# Antibody Fv edits against an ACT domain-containing protein from Oscillospiraceae

Target sequence: MEKHNCFIKQLSVIIENKKGAFADWALLLSENQIDLIAAAIAETGERGTLRAIVSEPQRAYELLSEKKYAVSLTDVLAVPLLDRPGALAELLDLLRDHNISVEYLYSFLRKLEGDGVVVLRVNLPGEAVKVLTTHGLTLLREEQLKKQ

Starting Fv, numbered sequentially along each chain: VH: DVQLQESGPSLVKPSQTLSLTCSVTGDPENSYLWSWIRKFPGNRLEYMGYVSYRGYTSYNPSLKSRISITRDTSKNQYYLDLNSVTTEDTATYYCANEIIIYWGQGTLVTVSA VL: DIVLTQSPATLSVTPGNSVSLSCRASQSVGASEHWYQQKSHESPRLLIKYADLPASGIPSRFRGRGRGTRFRLSINSVETEDFGMYFCQQFYYGRATFGGGTKLEIK

Structure prediction before any mutation:
């Protein structure tokens, strides 16, 4: 499996902690026919970092840049989890056993497949791909996410 | 093509350490995991564990107190040590790569006084 | 540990007929299930990886299917070279286990 085929693009956006800021951002994407698949916010005082998976990450990046948002694209891993107890804990344990640190994670549900997907940012992404795939785990590609 | 060859003693006495070597040609950079498997009389297979090319290991819990899997990257060799063997450890031992795409030829090890 | 139960233990077949071998897991392994063939005096050979993907060089008469806890290996029009032992294996999270095997023998 090629290394770059195993990553998806996450938007990372600085959002001011103001009334309606998240809603304005979300409406902007919706008005431009870009679906929001998953989002997580890390707050710090006056600002927060919004992390989002969207249907068209490059187009969203360009649009948000035009609107003067501080935005970047970040490579992350998307791992579907099996529907059994402790699946997330097992995933994290595997990464720890191979000395890979998780910088952050969040999850979302896929409507059509009915499963959970964990989005991971790790310190050693190339190693993580090897560890996950050689241990029988699946990594989603962007085309698999566009069909939500 | 990947070739794997096990070597070591064919007879080991009880309470001793069984030590085997797996020599690999043709795949030094493509495989992440290197595994040991054994086949008991009666055709039962048991996965023993692996070592990664980075040296990380995972062992079958039933063997965890007795097993060590190591590697020497300069020789392209992978090693199995199984301590305190009994006659129940008599088996054909195989090395294999990754999620076991290629198996070695196997070596019969008999544990007998 | 995840227990894999293979059935039947022995399957007698006349060459040219088709067969199906079963592998059941005690808990879900997703698609992380694999099939091996072992003929007399040979090392095991990978047939099917990830439940349904043939390994390189495997004849199309071998077909795997399944997901979760129930898996099958089908052999269409069995040839004389196909007789031997068949093992399923799971490798989910690196905790590999094998089934007890199915012996395919001539009827």
């Amino acid at each position: 499996m090629e290394k770059h085929n195993c990553f998806i693009k996450q938007l990372s956006v600085i959002i001011e902690n103001k009334k309606g800021a998240f809603a304005d951002w979300a409406l902007l994407l919706s008005e431009n026919q870009i679906d929001l698949i998953a989002a997580a916010i890390a707050e710090t005082g006056e600002r927060g970092t919004l992390r989002a998976i969207v249907s068209e990450p490059q187009r969203a990046y360009e649009l948000l840049s035009e609107k003067k948002y501080a935005v970047s694209l970040t490579d992350v891993l998307a791992v579907p989890l099996l529907d059994r107890p402790g699946a997330l804990a097992e995933l994290l344990d595997l990464l720890r056993d191979h000395n890979i640190s998780v910088e952050y994670l969040y999850s979302f549900l896929r409507k059509l497949e009915g499963d959970g997907v964990v989005v991971l940012r790790v310190n050693l992404p190339g190693e993580a791909v090897k560890v996950l795939t050689t241990h029988g785990l699946t990594l989603l590609r962007e085309e698999q996410l566009k069909k939500q | 093509d990947v070739q794997l060859q096990e070597s070591g003693p064919s007879l080991v006495k009880p309470s001793q350490t069984l030590s085997l070597t797996c020599s690999v040609t043709g795949d030094p950079e493509n495989s992440y995991l290197w595994s040991w498997i054994r086949k008991f009389p009666g055709n039962r297979l048991e996965y023993m564990g692996y070592v990664s090319y980075r040296g990380y290991t995972s062992y079958n819990p039933s063997l965890k107190s007795r097993i060590s899997i190591t590697r020497d990257t300069s020789k392209n060799q992978y090693y199995l040590d199984l301590n305190s063997v009994t006659t129940e450890d008599t088996a054909t031992y195989y090395c294999a790569n990754e999620i076991i795409i290629y198996w070695g030829q196997g070596t019969l090890v008999t544990v007998s006084a | 540990d995840i227990v894999l139960t293979q059935s039947p233990a022995t399957l007698s077949v006349t060459p040219g007929n088709s067969v199906s071998l079963s592998c059941r897991a005690s808990q879900s392994v997703g698609a992380s299930e694999h099939w091996y063939q072992q003929k007399s005096h040979e090392s095991p050979r990978l047939l099917i990886k990830y439940a349904d993907l043939p390994a390189s060089g495997i004849p199309s008469r071998f077909r795997g299917r399944g997901r979760g806890t129930r898996f099958r290996l089908s052999i269409n029009s069995v040839e004389t070279e196909d007789f031997g032992m068949y093992f399923c294996q799971q490798f989910y999270y690196g905790r590999a286990t094998f089934g007890g095997g199915t012996k395919l023998e001539i009827k």

All structures here were predicted, and every verdict on binding rests on scoring them rather than on measurement.

## Round 1: heavy-chain Y32F + light-chain S32G

Heavy-chain Y32F with light-chain S32G ranked far lower than the starting design, and the model could not place the variant reliably. Heavy-chain Tyr32 had hydrogen-bonded to target His98 and packed against His98, Lys130 and Val131, while light-chain Ser32 only grazed target Gly136. Losing the tyrosine hydroxyl may have mattered, as may glycine's added flexibility.

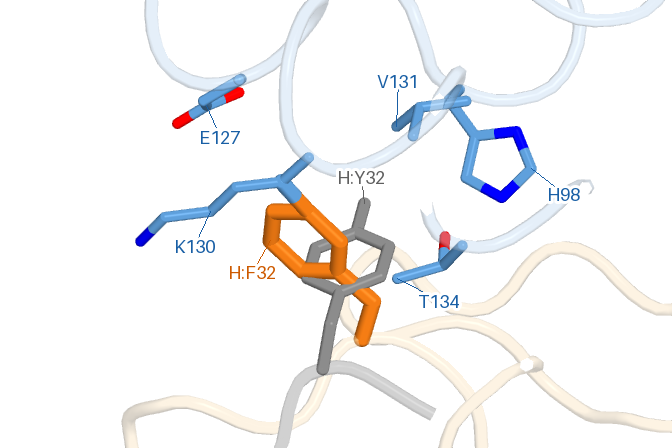
Heavy-chain Y32F near target His98, Lys130 and Val131, with the old side chain gray, the new one orange and target residues blue. Here and below, any dashes link polar atoms that lie close in one sampled model; the description keeps to bonds found in a majority of the models.

## Round 2: light-chain Y93F + G94W

Light-chain Y93F + G94W left the ranking essentially unchanged and was not kept. Phe93 lost tyrosine's hydrogen bond to the target Ala87 backbone but still packed against Glu90, Leu91, Leu94 and Leu137, suggesting that the ring mattered more than the hydroxyl. Light-chain Trp94 found no lasting contact.

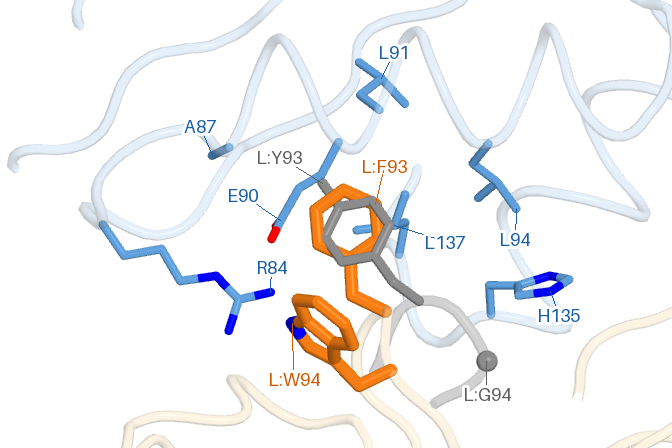
Light-chain Y93F + G94W with target Ala87, Glu90, Leu91, Leu94 and Leu137.

## Round 3: light-chain G30L + F91N

Light-chain G30L + F91N was predicted to boost binding and became the parent sequence. In CDR-L1, Gly30 had scarcely reached target Leu82, whereas Leu30 packed against both Leu81 and Leu82. Light-chain Asn91, like phenylalanine before it, only brushed target Thr134, His135 and Gly136. The added hydrophobic contact was the likelier cause, though neither edit was tested alone.

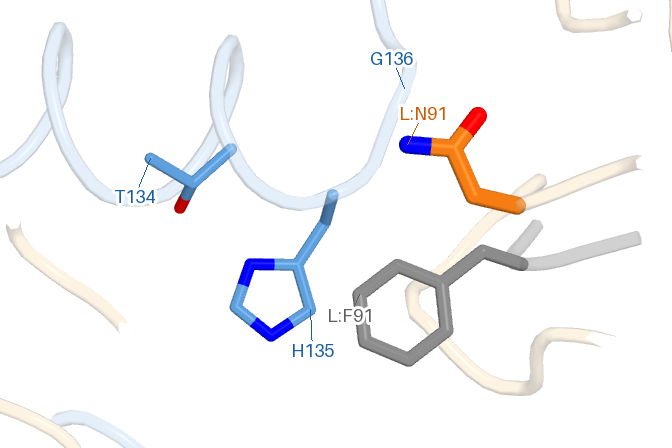
Light-chain F91N beside target Thr134, His135 and Gly136.

## Round 4: light-chain Y50L + G94E

By the model, light-chain Y50L + G94E was much less likely to bind, and no dependable complex emerged. Tyr50 in CDR-L2 had hydrogen-bonded to the target Thr133 backbone and rested against Gly136; leucine cannot make that bond. Glutamate also put a charge where light-chain Gly94 had skimmed target His135.

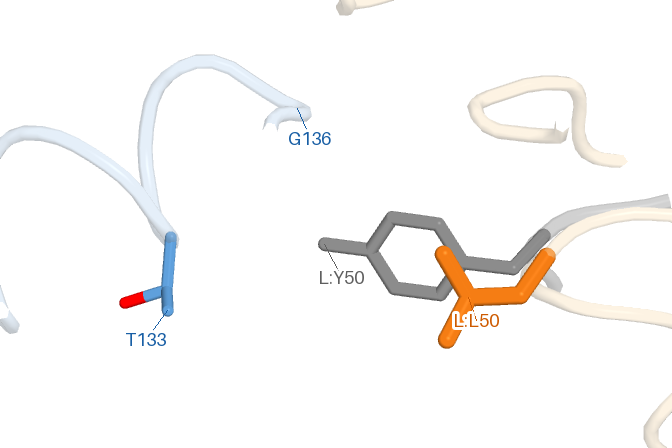
Light-chain Y50L, overlaid on the earlier pose, with target Thr133 and Gly136.

## Round 5: heavy-chain Y32F + light-chain Y93E

Heavy-chain Y32F + light-chain Y93E proved far inferior by the score, with its placement uncertain. Light-chain Tyr93 had lain against target Leu91, Leu94, Leu137 and Glu90, a greasy patch with an acidic edge that should suit glutamate poorly. Heavy-chain Tyr32, which had contacted target His98, Lys130, Val131 and Thr134, lost its hydroxyl too.

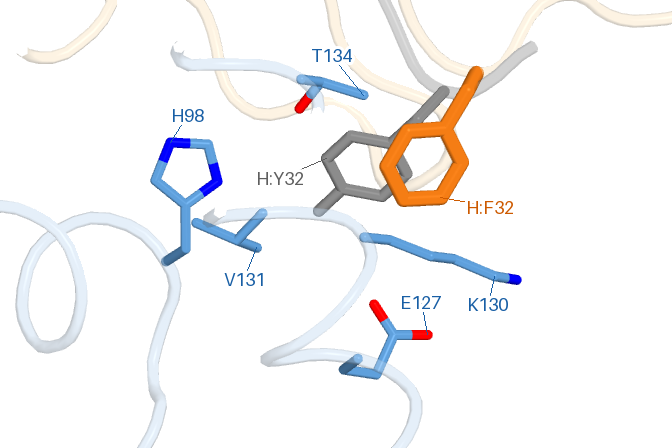
Heavy-chain Y32F, superimposed on the earlier pose, near target His98, Lys130, Val131 and Thr134.

## Round 6: heavy-chain Y32V + E98D

Predicted binding fell sharply with heavy-chain Y32V + E98D, and the binding geometry was unresolved. Valine was probably too short to cover the target surface that Tyr32 had spanned. Heavy-chain Glu98, in CDR-H3, had made only glancing contact with target Thr134, though shortening it could have affected the loop.

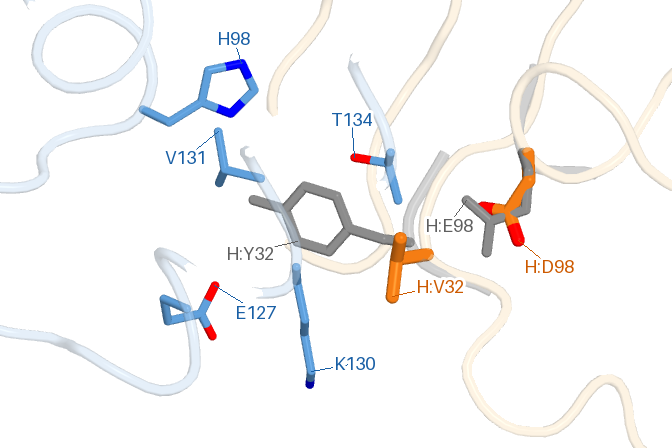
Heavy-chain Y32V + E98D, laid onto the earlier pose, with target His98, Val131 and Thr134.

## Round 7: heavy-chain Y32R + Y56F

The heavy-chain pair Y32R + Y56F ranked much lower and yielded no trustworthy pose. Arginine replaced a flat ring with a flexible cation near target Lys130, plausibly a poor match. Phe56 retained the kind of ring with which Tyr56 had contacted target His98, making it the milder chemical change.

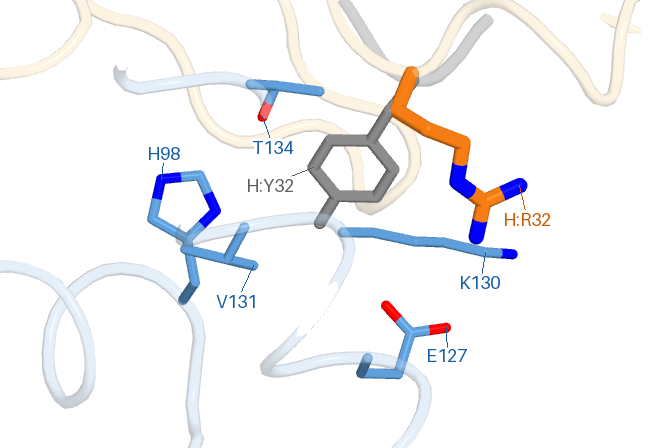
Heavy-chain Y32R, overlaid on the earlier pose, near target His98, Glu127 and Lys130.

## Round 8: heavy-chain Y32W + light-chain Y92M

Heavy-chain Y32W + light-chain Y92M was predicted to diminish binding greatly, again without a reliable structure. Tryptophan may have been too bulky for the site of Tyr32, while methionine removed the light-chain ring that had packed against target Leu82 and Leu137.

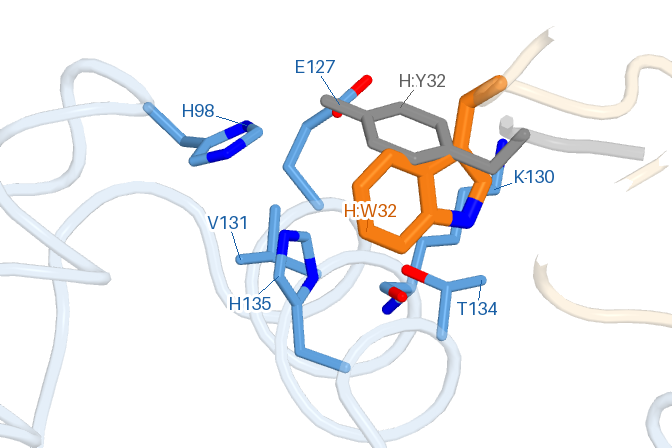
Heavy-chain Y32W, superimposed on the earlier pose, with target His98, Lys130, Val131 and His135.

## Round 9: heavy-chain R54K + light-chain Y50I

With heavy-chain R54K + light-chain Y50I, the design was far inferior by the score and could not be positioned with confidence. Lysine preserved the charge that heavy-chain Arg54 had paired with target Glu127. Isoleucine, like leucine earlier, could not reproduce the bond from light-chain Tyr50 to the target Thr133 backbone, making it the stronger suspect.

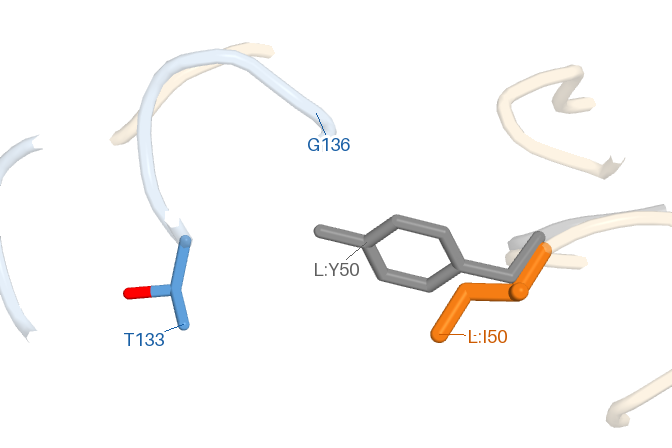
Light-chain Y50I, laid onto the earlier pose, beside target Thr133 and Gly136.

## Round 10: heavy-chain E98Y + light-chain L30F

The model judged heavy-chain E98Y + light-chain L30F much less likely to bind and settled on no convincing pose. Light-chain Leu30 had fitted against target Leu81 and Leu82, and heavy-chain Glu98 had hardly met target Thr134. Either new ring might have crowded the interface.

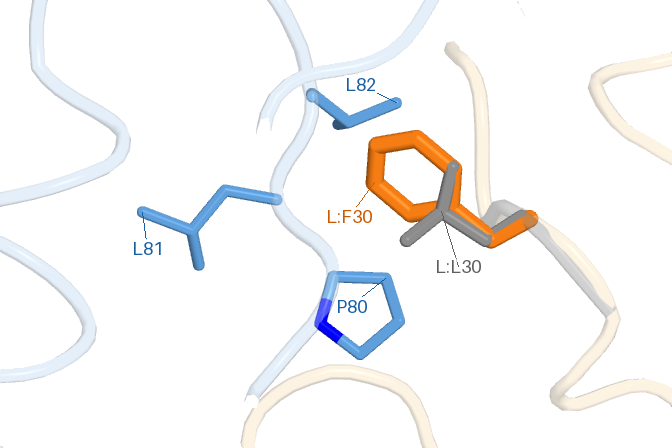
Light-chain L30F, overlaid on the earlier pose, with target Pro80, Leu81 and Leu82.

## Round 11: light-chain A31D + Y93F

Light-chain A31D + Y93F was superior by the score and became the parent sequence. Phe93 kept tyrosine's packing and its backbone bond to target His135, and also reached Leu81. Light-chain Asp31 lightly touched target Thr138 where alanine had made no steady contact, and light-chain Tyr92 gained a hydrogen bond to the target Leu82 backbone. Since Y93F had brought no gain alongside G94W, it could not be credited alone.

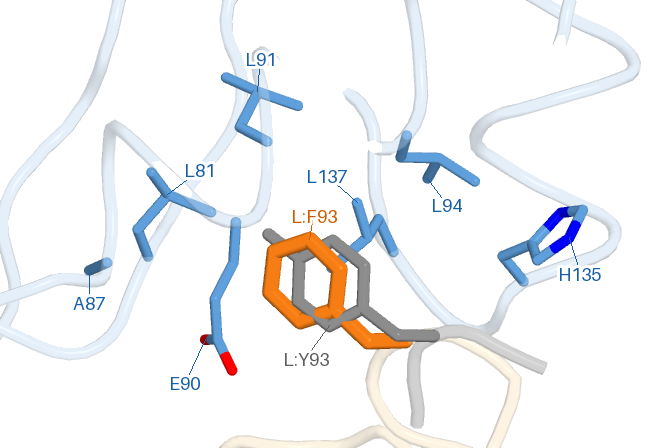
Light-chain Y93F among target Leu81, Glu90, Leu91, Leu94 and Leu137.

## Round 12: heavy-chain R54V + Y56K

Heavy-chain R54V + Y56K ranked higher and was carried forward as the parent sequence. In CDR-H2, position 54 traded its salt bridge with target Glu127 for packing on His98, while position 56 left His98 to form a salt bridge with target Asp97. Heavy-chain Ser52 and Tyr53 also engaged His98, as heavy-chain Tyr32 and Tyr50 lost hydrogen bonds to it. The gain seemed to reflect this shared rearrangement.

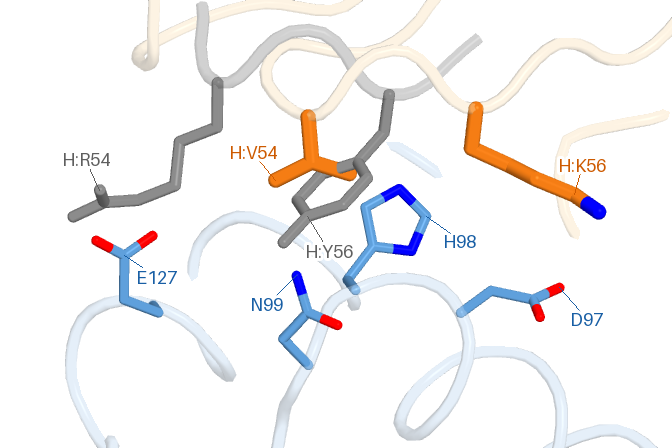
Heavy-chain R54V + Y56K with target Asp97, His98 and Glu127.

## Round 13: heavy-chain Y53S + I101D

Predicted binding held about level with heavy-chain Y53S + I101D, so the parent sequence stayed. Ser53 gave up tyrosine's packing on target His98 and Val131 and its hydrogen bond to Glu127. Heavy-chain Ser52 and Val54 also left His98, but heavy-chain Tyr32 regained His98 and Val131, perhaps compensating. Neither residue at position 101 contacted the target steadily.

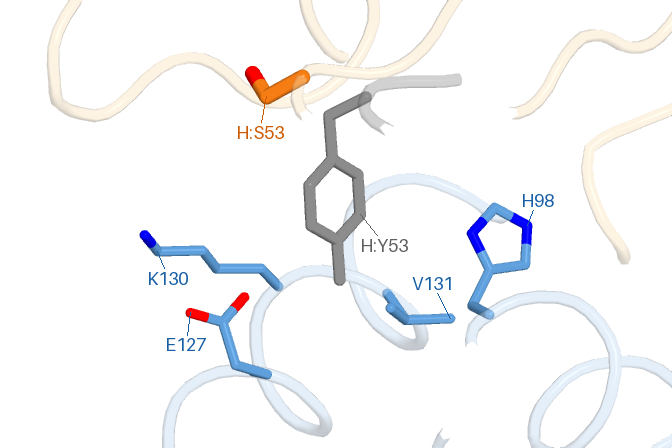
Heavy-chain Y53S near target His98, Glu127 and Val131.

## Round 14: heavy-chain S31D + V54E

Heavy-chain S31D + V54E was inferior by the score. Glu54 hydrogen-bonded to target His98, where valine had packed, but sat close to target Glu127, so repulsion probably offset the bond. Heavy-chain Ser52 and Tyr53 lost His98 while Tyr32 regained it. Position 31 remained without steady contact.

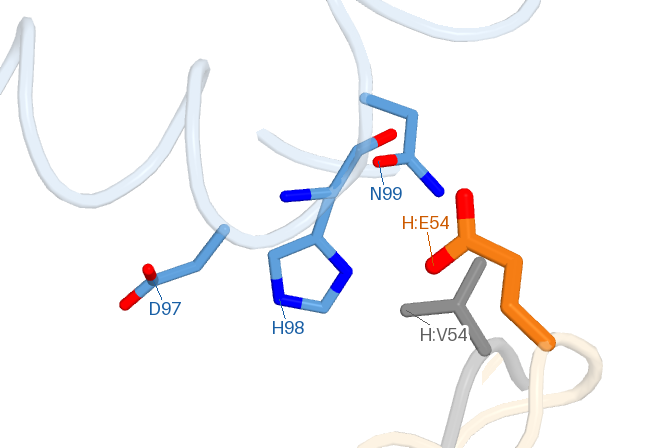
Heavy-chain V54E beside target Asp97, His98 and Asn99.

## Round 15: light-chain F93L + G94K

Light-chain F93L + G94K ranked far below the parent sequence. Leu93 held on to target Leu137 and the His135 backbone but lost Leu81, Glu90, Leu91 and Leu94, apparently too small to replace the ring. Light-chain Lys94 lacked glycine's backbone bond to His135, and its salt bridge with target Glu90 merely replaced one from light-chain Arg95.

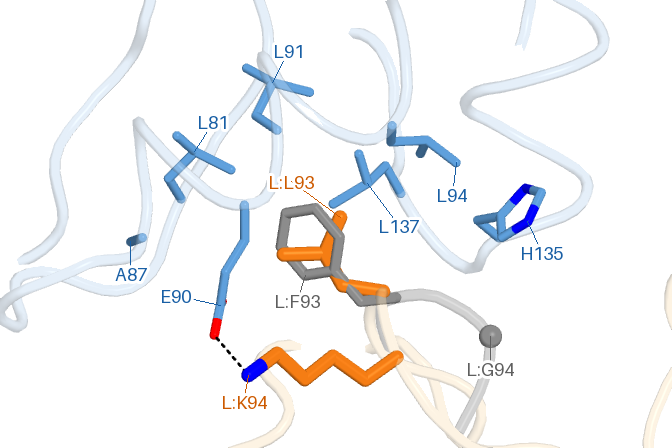
Light-chain F93L + G94K with target Leu81, Glu90, Leu91, Leu94 and His135.

## Round 16: heavy-chain S52D + light-chain N91Y

Heavy-chain S52D + light-chain N91Y was predicted to diminish binding severely. Asp52 kept serine's hydrogen bond to target His98, added one to His135 and shifted its packing there. Tyr91 bonded to the target Thr134 backbone and packed on Gly136, both only brushed by asparagine. Light-chain Gln27 lost its bond to target Arg84, and light-chain Ser32 its packing on Gly136, but the contacts did not explain so large a drop.

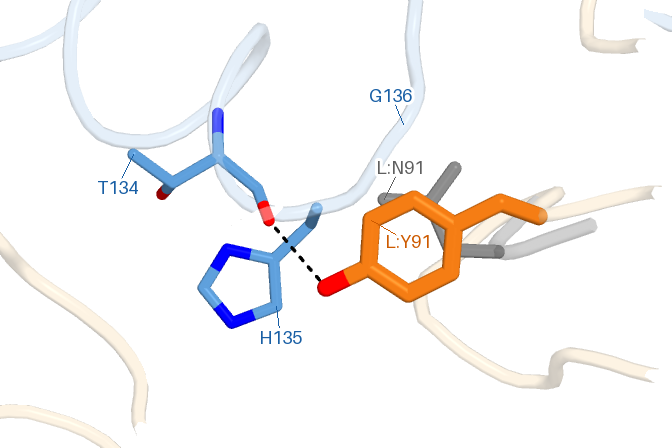
Light-chain N91Y next to target Thr134, His135 and Gly136.

## The resulting design and the target's preferences

The best design, from round 12, ranked far above the start. It carried heavy-chain R54V + Y56K and light-chain G30L + A31D + F91N + Y93F.

Final sequence: VH: DVQLQESGPSLVKPSQTLSLTCSVTGDPENSYLWSWIRKFPGNRLEYMGYVSYVGKTSYNPSLKSRISITRDTSKNQYYLDLNSVTTEDTATYYCANEIIIYWGQGTLVTVSA VL: DIVLTQSPATLSVTPGNSVSLSCRASQSVLDSEHWYQQKSHESPRLLIKYADLPASGIPSRFRGRGRGTRFRLSINSVETEDFGMYFCQQNYFGRATFGGGTKLEIK

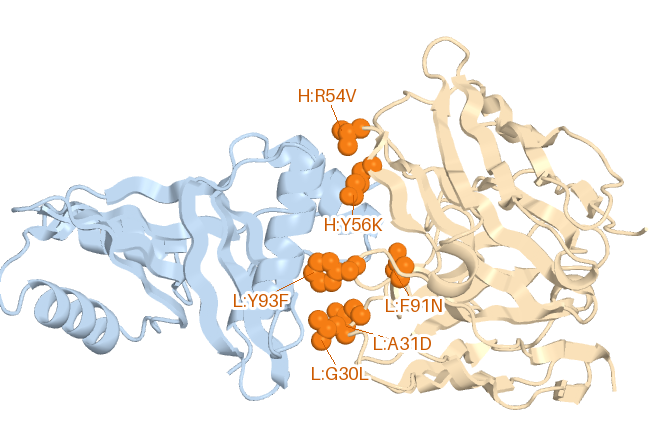
The whole final complex, target pale blue and binder pale orange, with side chains that differ from the start as orange spheres.

The predictions favored hydrophobic cover for the target's leucines: light-chain Phe93 across Leu81, Leu91, Leu94 and Leu137, Leu30 against Pro80 to Leu82, and Tyr92 on Leu82 and Leu137. They also favored light-chain Tyr50 bonding to the target Thr133 backbone, and Gly94 beside His135. On the heavy chain, Leu33 and Tyr50 met target His135, while compact, uncharged Ser52 and Val54 met His98. Positive side chains suited the target's acids, with heavy-chain Lys56 at Asp97, light-chain Arg95 at Glu90 and light-chain framework Arg67 at Asp115.

The predictions disfavored variants with a nonaromatic residue at light-chain 50 or 93, acids at heavy-chain 52 or 54, or a ring at light-chain 30. Every variant replacing heavy-chain Tyr32 also ranked far lower, although that residue was not among the final design's main contacts. Because all edits came in pairs, these preferences remained inferences about individual positions.